A binder for the Nocardia phosphopantetheine-binding protein had to cover exposed aliphatic side chains while accommodating the acidic and polar groups beside them. Burying the former is generally favourable, whereas taking water from the latter is costly unless new partners are supplied. All structures and binding effects described here were predicted by computation, and none was measured.

Target sequence: MTSSIEEQIGRIIAGLAPKADISIEPNSRLVEDLGFNSLILLELAIALEAEFSLPDLDPSAAAQIVTVADVIELTVGRLPAAESEPV

Starting minibinder, 92 residues: SYLEEVDKLNLSGEAKEFVEDFIERLKDAAEKLKEEISEENISELLNVLMSYRDFLKNSTDKEEVLKVMYFLRYVIDEDFKEEAEIVIEVLQ

Predicted structure:
């Protein structure tokens, strides 16, 4: 059974977004489309670190997060080597 | 004022002290950044924002953390939105 990391990330983002009823898609921008501000971005980083057992994200890595797709890509790239991607 | 609004949250002394200190540091750093966009002023505001991360990671009282989270989100959006976005944009 392959875990849907993308579905887990989507639920974390939905739980932090200030607005209910907003559609979250890979191209959704966290700040401009989902209403995130700087503090919610830090909350997201903490949630991702805890959920996926990531090392603490430094500010420059966290700043690369503009869209939902960026969150997925950052998280997948930071997973333990056994789960990062060969395709 | 934010001091009166913080009193209404009924926070523990440590959380209240953090919130009041955070807002004061945020005001000072944002004012400097608004006057001059420089690496030093960006770093100062970033350090203030990172203290929020430290508070969240060290706090054990979930209900109190939620009060602080929602209040400080409101403070950022009300008075410091542009300055915080400058820090984010520069780091990108």
């Amino acid at each position: 059974m392959t875990s849907s990391i993308e579905e887990q990330i989507g639920r974390i983002i939905a739980g932090l977004a200030p607005k209910a009823d907003i559609s979250i898609e890979p191209n959704s921008r966290l700040v401009e489309d989902l209403g995130f501000n700087s503090l919610i971005l830090l909350e997201l980083a903490i949630a991702l670190e805890a959920e996926f057992s990531l090392p603490d994200l430094d500010p420059s890595a966290a700043a690369q997060i503009v869209t939902v797709a960026d969150v997925i890509e950052l998280t997948v790239g930071r997973l333990p080597a056994a789960e990062s991607e060969p395709v | 004022s934010y001091l009166e609004e913080v009193d209404k949250l009924n926070l523990s002394g440590e959380a209240k002290e953090f919130v009041e200190d955070f807002i004061e540091r945020l005001k000072d750093a944002a004012e400097k950044l608004k006057e001059e966009i420089s690496e030093e002023n960006i770093s100062e505001l970033l350090n203030v924002l990172m203290s929020y991360r430290d508070f969240l990671k060290n706090s054990t009282d979930k209900e109190e953390v939620l009060k602080v989270m929602y209040f400080l989100r409101y403070v950022i959006d009300e008075d410091f939105k542009e300055e915080a976005e400058i820090v984010i944009e520069v780091l990108q």

The binder initially engaged through its third and fourth helices. On helix 3, Tyr52 lay against target Leu39 and Leu42 and hydrogen-bonded to Glu43, while binder Arg53 and Lys57 formed salt bridges with target Glu49 and Asp56. On helix 4, Arg73 paired with target Glu43, and just beyond that helix Gln92 met target Ala63.

## Trial 1

Asp21Asn/Asp28Lys/Met69Lys/Ile76Val likely gave a better binder than the start, and became the working design. Lys69 kept methionine's contact with target Glu43, plausibly adding charge attraction. The shorter Val76 retained target Leu39 but left Asn37, which binder Asp77 now rested against. Positions 21 and 28 on helix 2 made no steady contact, and no replacement was isolated.

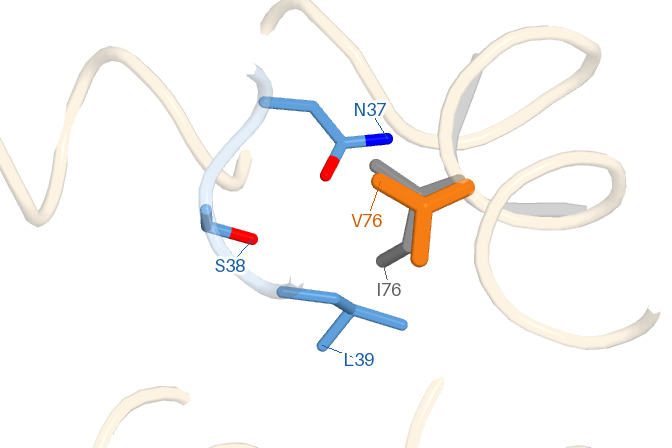
Ile76Val beside target Asn37, Ser38 and Leu39, with the old side chain gray, the new orange and the target blue. Throughout, dashed lines are the polar contacts of just the one model drawn; the text follows the consensus of the predictions, so the two can differ.

## Trial 2

Ser1Asp/Ser59Leu/Lys69Arg/Val90Ile seemed to hurt predicted binding. Arg69 added a salt bridge to target Glu43, and binder Arg53 hydrogen-bonded to the backbone of target Leu57, while the other replacements lay off the interface. These gains did not explain the decline.

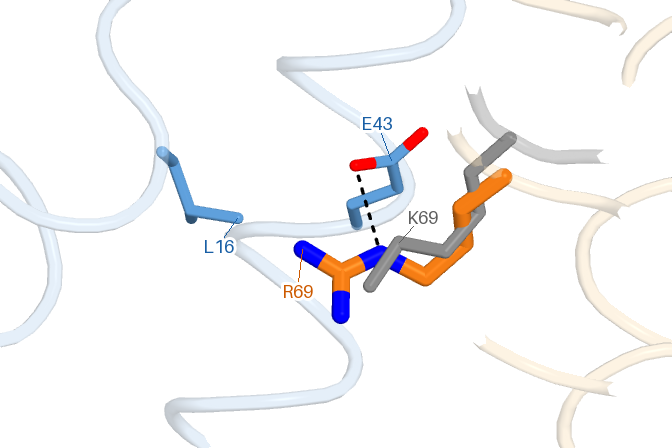
Lys69Arg beside target Leu16 and Glu43.

## Trial 3

With Lys69Arg/Val76Phe, modelled binding ended up worse. Arg69 again bridged to target Glu43, and Phe76 spread across target Asn37, Ser38 and Leu39. Binder Arg73 traded its hydrogen bond to Asn37 for one to target Leu16, and binder Asp77 lost its packing on Asn37. The ring may have crowded this loop, although Arg69 was common to both declines.

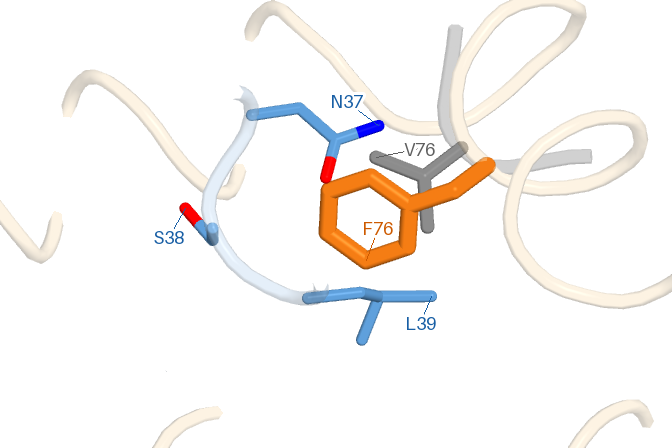
Val76Phe beside target Asn37, Ser38 and Leu39.

## Trial 4

Glu35Lys/Leu45Met/Glu64Asp was likely on par with the working design, which was retained. None of these positions contacted the target steadily. Binder Ala84 gained a backbone hydrogen bond to target Ser38 without evident benefit.

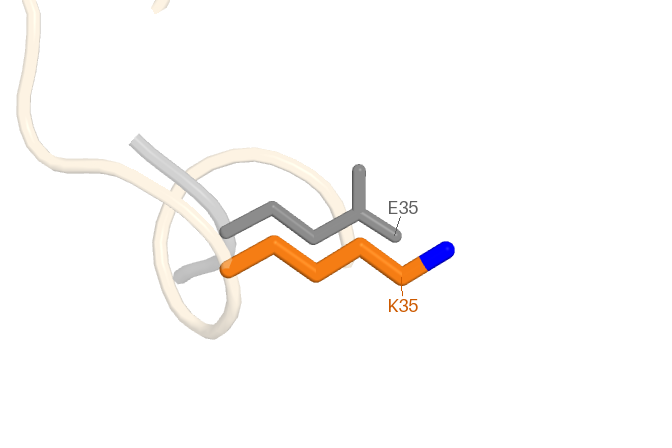
Glu35Lys, with no target residue close enough to draw.

## Trial 5

Leu56Lys/Arg73Gln/Val76Trp/Gln92Asp presumably made the binder far inferior to the working design. No reliable complex emerged. Possible causes included placing a charge against target Ile46, removing the arginine paired with target Glu43, and crowding target Leu39 with an indole.

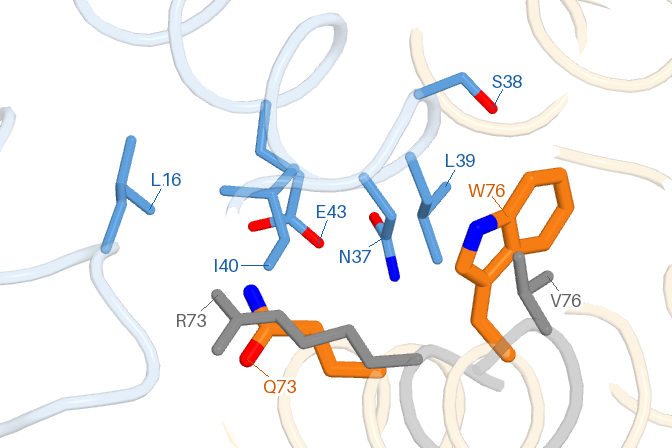
Arg73Gln/Val76Trp near target Asn37, Leu39, Ile40 and Glu43.

## Trial 6

Under Tyr52Ile/Ile88Phe, interaction was predicted to be strongly disfavoured. The binder could not be placed with confidence. Isoleucine lacked the reach and hydroxyl with which Tyr52 had engaged target Leu39, Leu42 and Glu43, but its effect was confounded with enlarging residue 88 beside target Ser38.

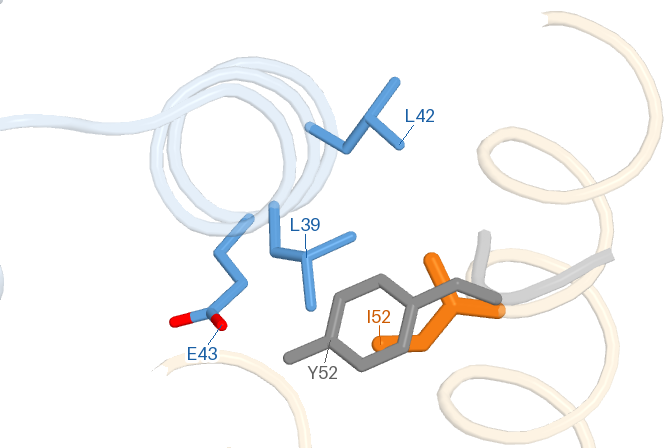
Tyr52Ile laid onto the earlier design's pose, with target Leu39, Leu42 and Glu43.

## Trial 7

Leu45Met/Ile88Phe likely produced a better binder and was carried forward. Where Ile88 on helix 4 had met only target Ser38, Phe88 also reached Leu42 and Ala63. Binder Met50 gained contact with target Leu42, and the Ala84 backbone bond reappeared. Met45 made no steady contact and had accompanied a neutral result in trial 4, suggesting that the ring's broader coverage mattered more, and that losing Tyr52 had driven trial 6.

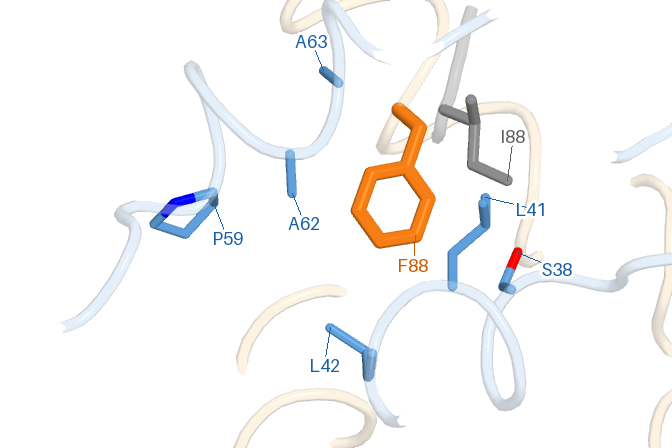
Ile88Phe among target Ser38, Leu41, Leu42 and Ala63.

## Trial 8

Ser43Phe/Ala84Met seemed to hurt computed binding severely. Met84 exchanged alanine's backbone hydrogen bond to target Ser38 for packing, while binder Phe43 made no steady contact. Target Leu42 lost binder Met50 and Phe88 and gained Leu49, suggesting a shift in how the helices sat.

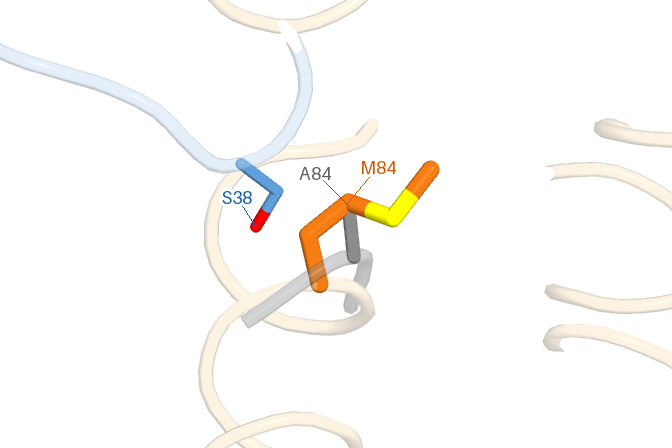
Ala84Met beside target Ser38.

## Trial 9

As for Arg73Ile/Phe88Met/Leu91Met, predicted binding ended up far worse. Ile73 preserved the contacts with target Asn37 and Ile40 but could not bridge to Glu43, which also lost binder Tyr52. Met88 reached only target Ala62, although Met91 picked up target Ala63. Depriving the carboxylate of two partners and removing the ring were both plausible costs.

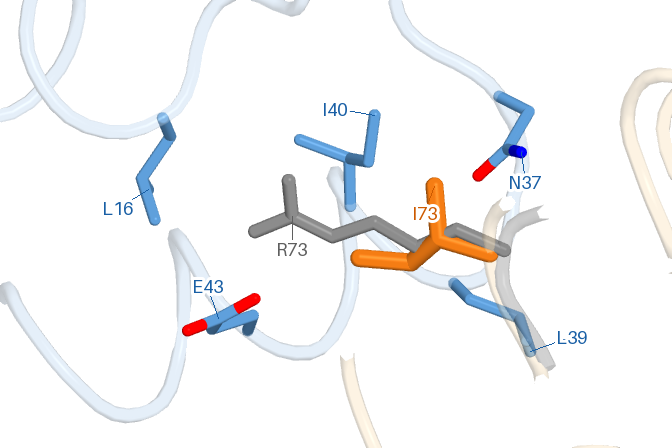
Arg73Ile near target Asn37, Ile40 and Glu43.

## Trial 10

Tyr52Arg/Lys69Ile/Arg73Leu/Glu85Lys likely bound far more loosely than the working design. Its placement was uncertain. Tyr52, Lys69 and Arg73 had all made polar contacts with target Glu43, and the new Arg52 presumably could not stand in for them. Glu85 had only grazed the target.

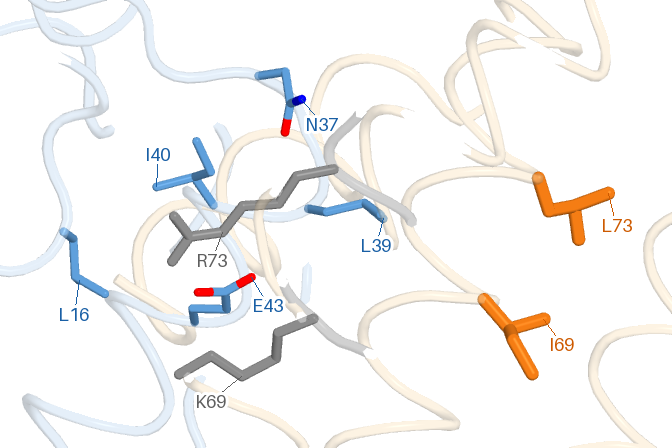
Arg73Leu/Lys69Ile laid onto the earlier design's pose, near target Asn37, Ile40 and Glu43.

## Trial 11

Tyr74Met/Ile86Lys/Val90Tyr presumably made the binder superior, and the variant became the working design. All three positions lay on helix 4 without steady target contact before or after, so the contacts offered no explanation. An indirect effect on the helix was possible.

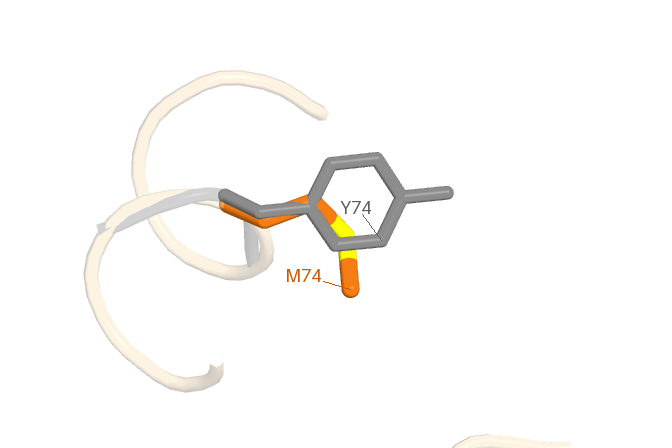
Tyr74Met, with no target residue close enough to draw.

## Trial 12

Under Tyr52Phe/Lys69Pro/Glu85Arg/Phe88Asp, binding was expected to be strongly disfavoured. No dependable arrangement was found. Phe52 lacked the hydroxyl for target Glu43, proline probably disturbed helix 4, and Asp88 put a charge where a ring had covered target Ser38 and Ala63.

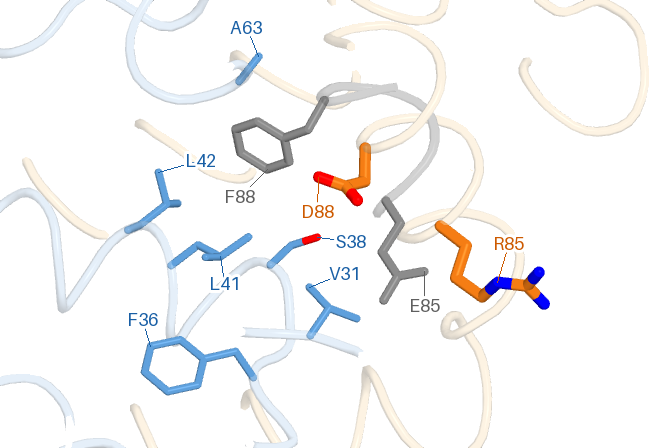
Phe88Asp/Glu85Arg laid onto the earlier design's pose, near target Val31, Ser38, Leu42 and Ala63.

## Trial 13

Leu72Phe/Val76Ile/Gln92Glu likely gave a much poorer binder. Phe72 met target Leu39 more fully than leucine had, but target Asn37 lost its packing with binder residue 76 and its hydrogen bond with Arg73. The terminal Glu92 lost glutamine's bond to the backbone of target Ala63, perhaps because a carboxylate cannot donate as an amide does.

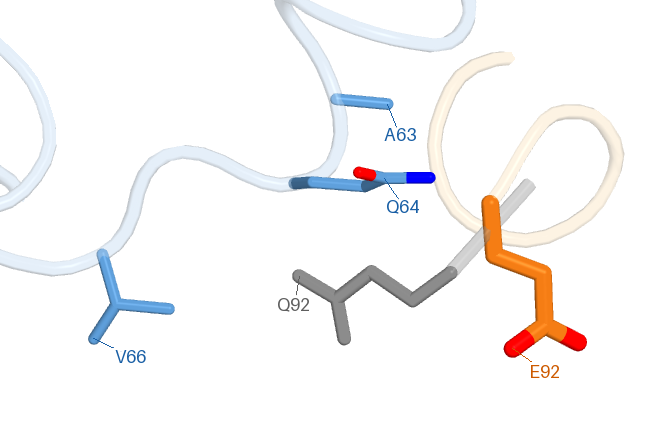
Gln92Glu beside target Ala63, Gln64 and Val66.

## Trial 14

Leu49Val/Lys57His/Leu72Met/Phe88Val seemed to weaken modelled binding greatly. The complex was too uncertain to assign contacts. A mostly neutral histidine would poorly reproduce the salt bridges to target Glu49 and Asp56, and Val88 was probably too short to span target Ser38 and Ala63. Both replaced leucines had made only marginal contact.

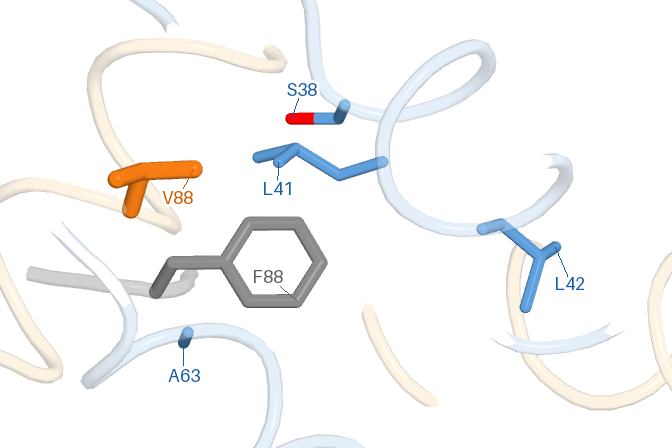
Phe88Val among target Ser38, Leu41, Leu42 and Ala63.

## Trial 15

With Tyr52Arg/Leu56Met/Asp77Asn/Ala84Thr, computed binding ended up far worse. Arg52 bridged to target Glu43 and joined binder Met56 on target Ile46, but abandoned the two leucines that tyrosine had covered. Binder Asn77 and Thr84 now met target Leu39, and the bond from position 84 to target Ser38 disappeared. An extra ion pair apparently did not compensate for this rearrangement.

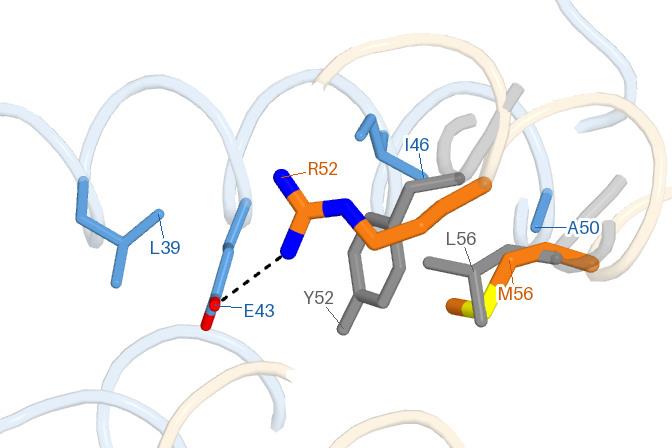
Tyr52Arg/Leu56Met near target Leu39, Glu43 and Ile46, with the old binder laid onto the new pose.

## Trial 16

Glu36Gly/Ala84Met was likely a far looser binder than the working design. Met84 again forfeited the backbone bond to target Ser38, and binder Val76 and Lys81 withdrew from target Asn37, despite some new packing elsewhere. Gly36 made no steady contact but may have made its binder loop more flexible.

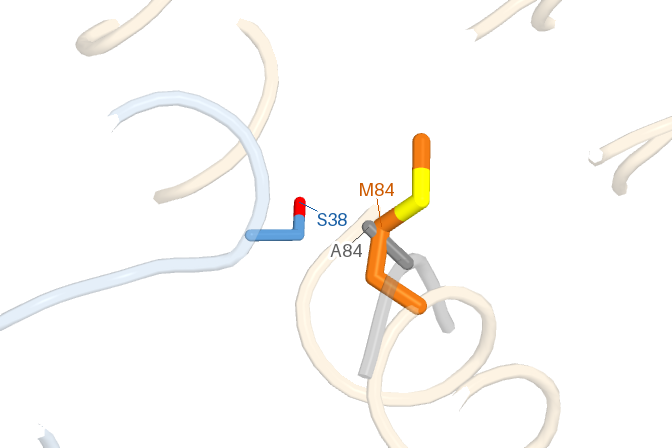
Ala84Met beside target Ser38.

## Trial 17

Leu49Ala/Glu85Ser presumably left the binder far inferior. The backbone bonds from binder positions 84 and 85 to target Ser38 both vanished, and Ala49 gave up glancing contacts with target Ser38 and Leu39. Serine's weaker helix preference, or a cavity left by shortening Leu49, could have unsettled this region.

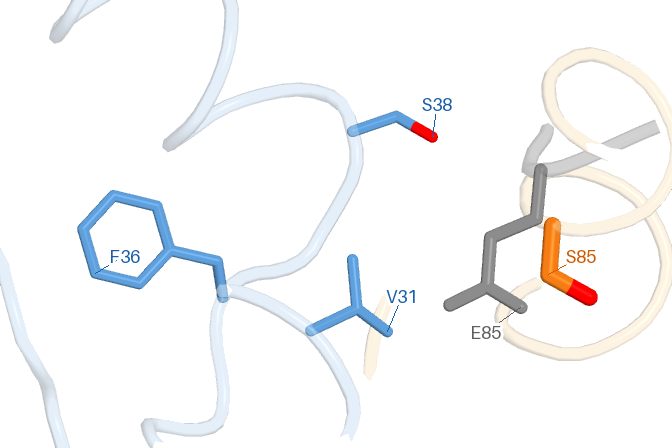
Glu85Ser near target Val31, Phe36 and Ser38.

## Trial 18

Under Asp61Asn/Ala84Met/Glu85Leu, predicted interaction was essentially unaffected, and the variant was not adopted. Met84 and Leu85 kept both backbone bonds to target Ser38 while reaching target Leu39 and Val31, respectively. Binder Asn61 stayed off the interface, and Lys57 lost contact with target Ile46. Methionine was thus tolerable at position 84, suggesting that the backbone bond mattered more than side-chain size.

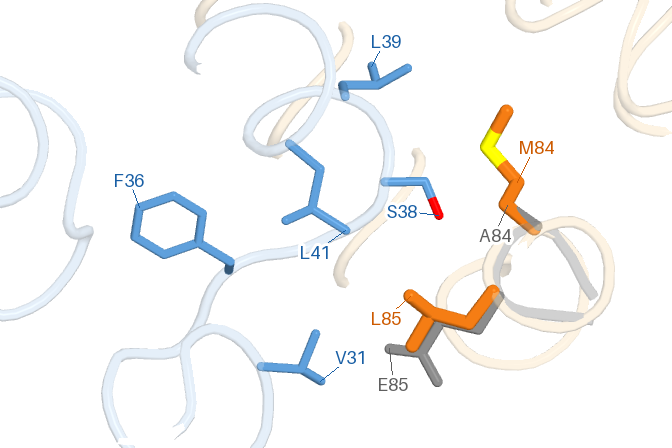
Glu85Leu/Ala84Met near target Val31, Ser38 and Leu39.

## The resulting design

The best design was that of trial 11, predicted to bind far better than the start through a confidently modelled interface. It carried Asp21Asn/Asp28Lys/Met69Lys/Ile76Val, Leu45Met/Ile88Phe and Tyr74Met/Ile86Lys/Val90Tyr.

Final sequence: SYLEEVDKLNLSGEAKEFVENFIERLKKAAEKLKEEISEENISEMLNVLMSYRDFLKNSTDKEEVLKVKYFLRMVVDEDFKEEAEKVFEYLQ

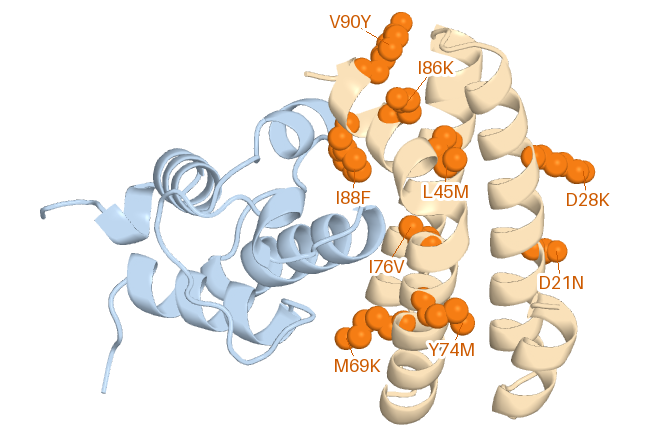
The final complex, with the target pale blue, the binder pale orange and side chains differing from the start as orange spheres.

Because replacements came in groups, the preferences at individual positions remained inferences. The predictions favoured two aromatic binder residues: Tyr52, covering target Leu39 and Leu42 while hydrogen-bonding to Glu43, and Phe88, spanning target Ser38 and Ala63. They favoured cations opposite the acids, with binder Arg73 and Lys69 at target Glu43, and binder Arg53 and Lys57 at target Glu49 and Asp56. Aliphatic Leu56 and a compact Val76 suited target Ile46 and Leu39, respectively, and the amide of Gln92 suited the backbone of target Ala63. Binder positions 84 and 85 accepted other side chains when their backbone bonds to target Ser38 survived.

The predictions disfavoured variants that removed either ring, stripped partners from the target's acids, put arginine at binder position 69 or an aromatic residue at 76, or broke the backbone bonds to target Asn37 and Ser38, even when new contacts formed elsewhere.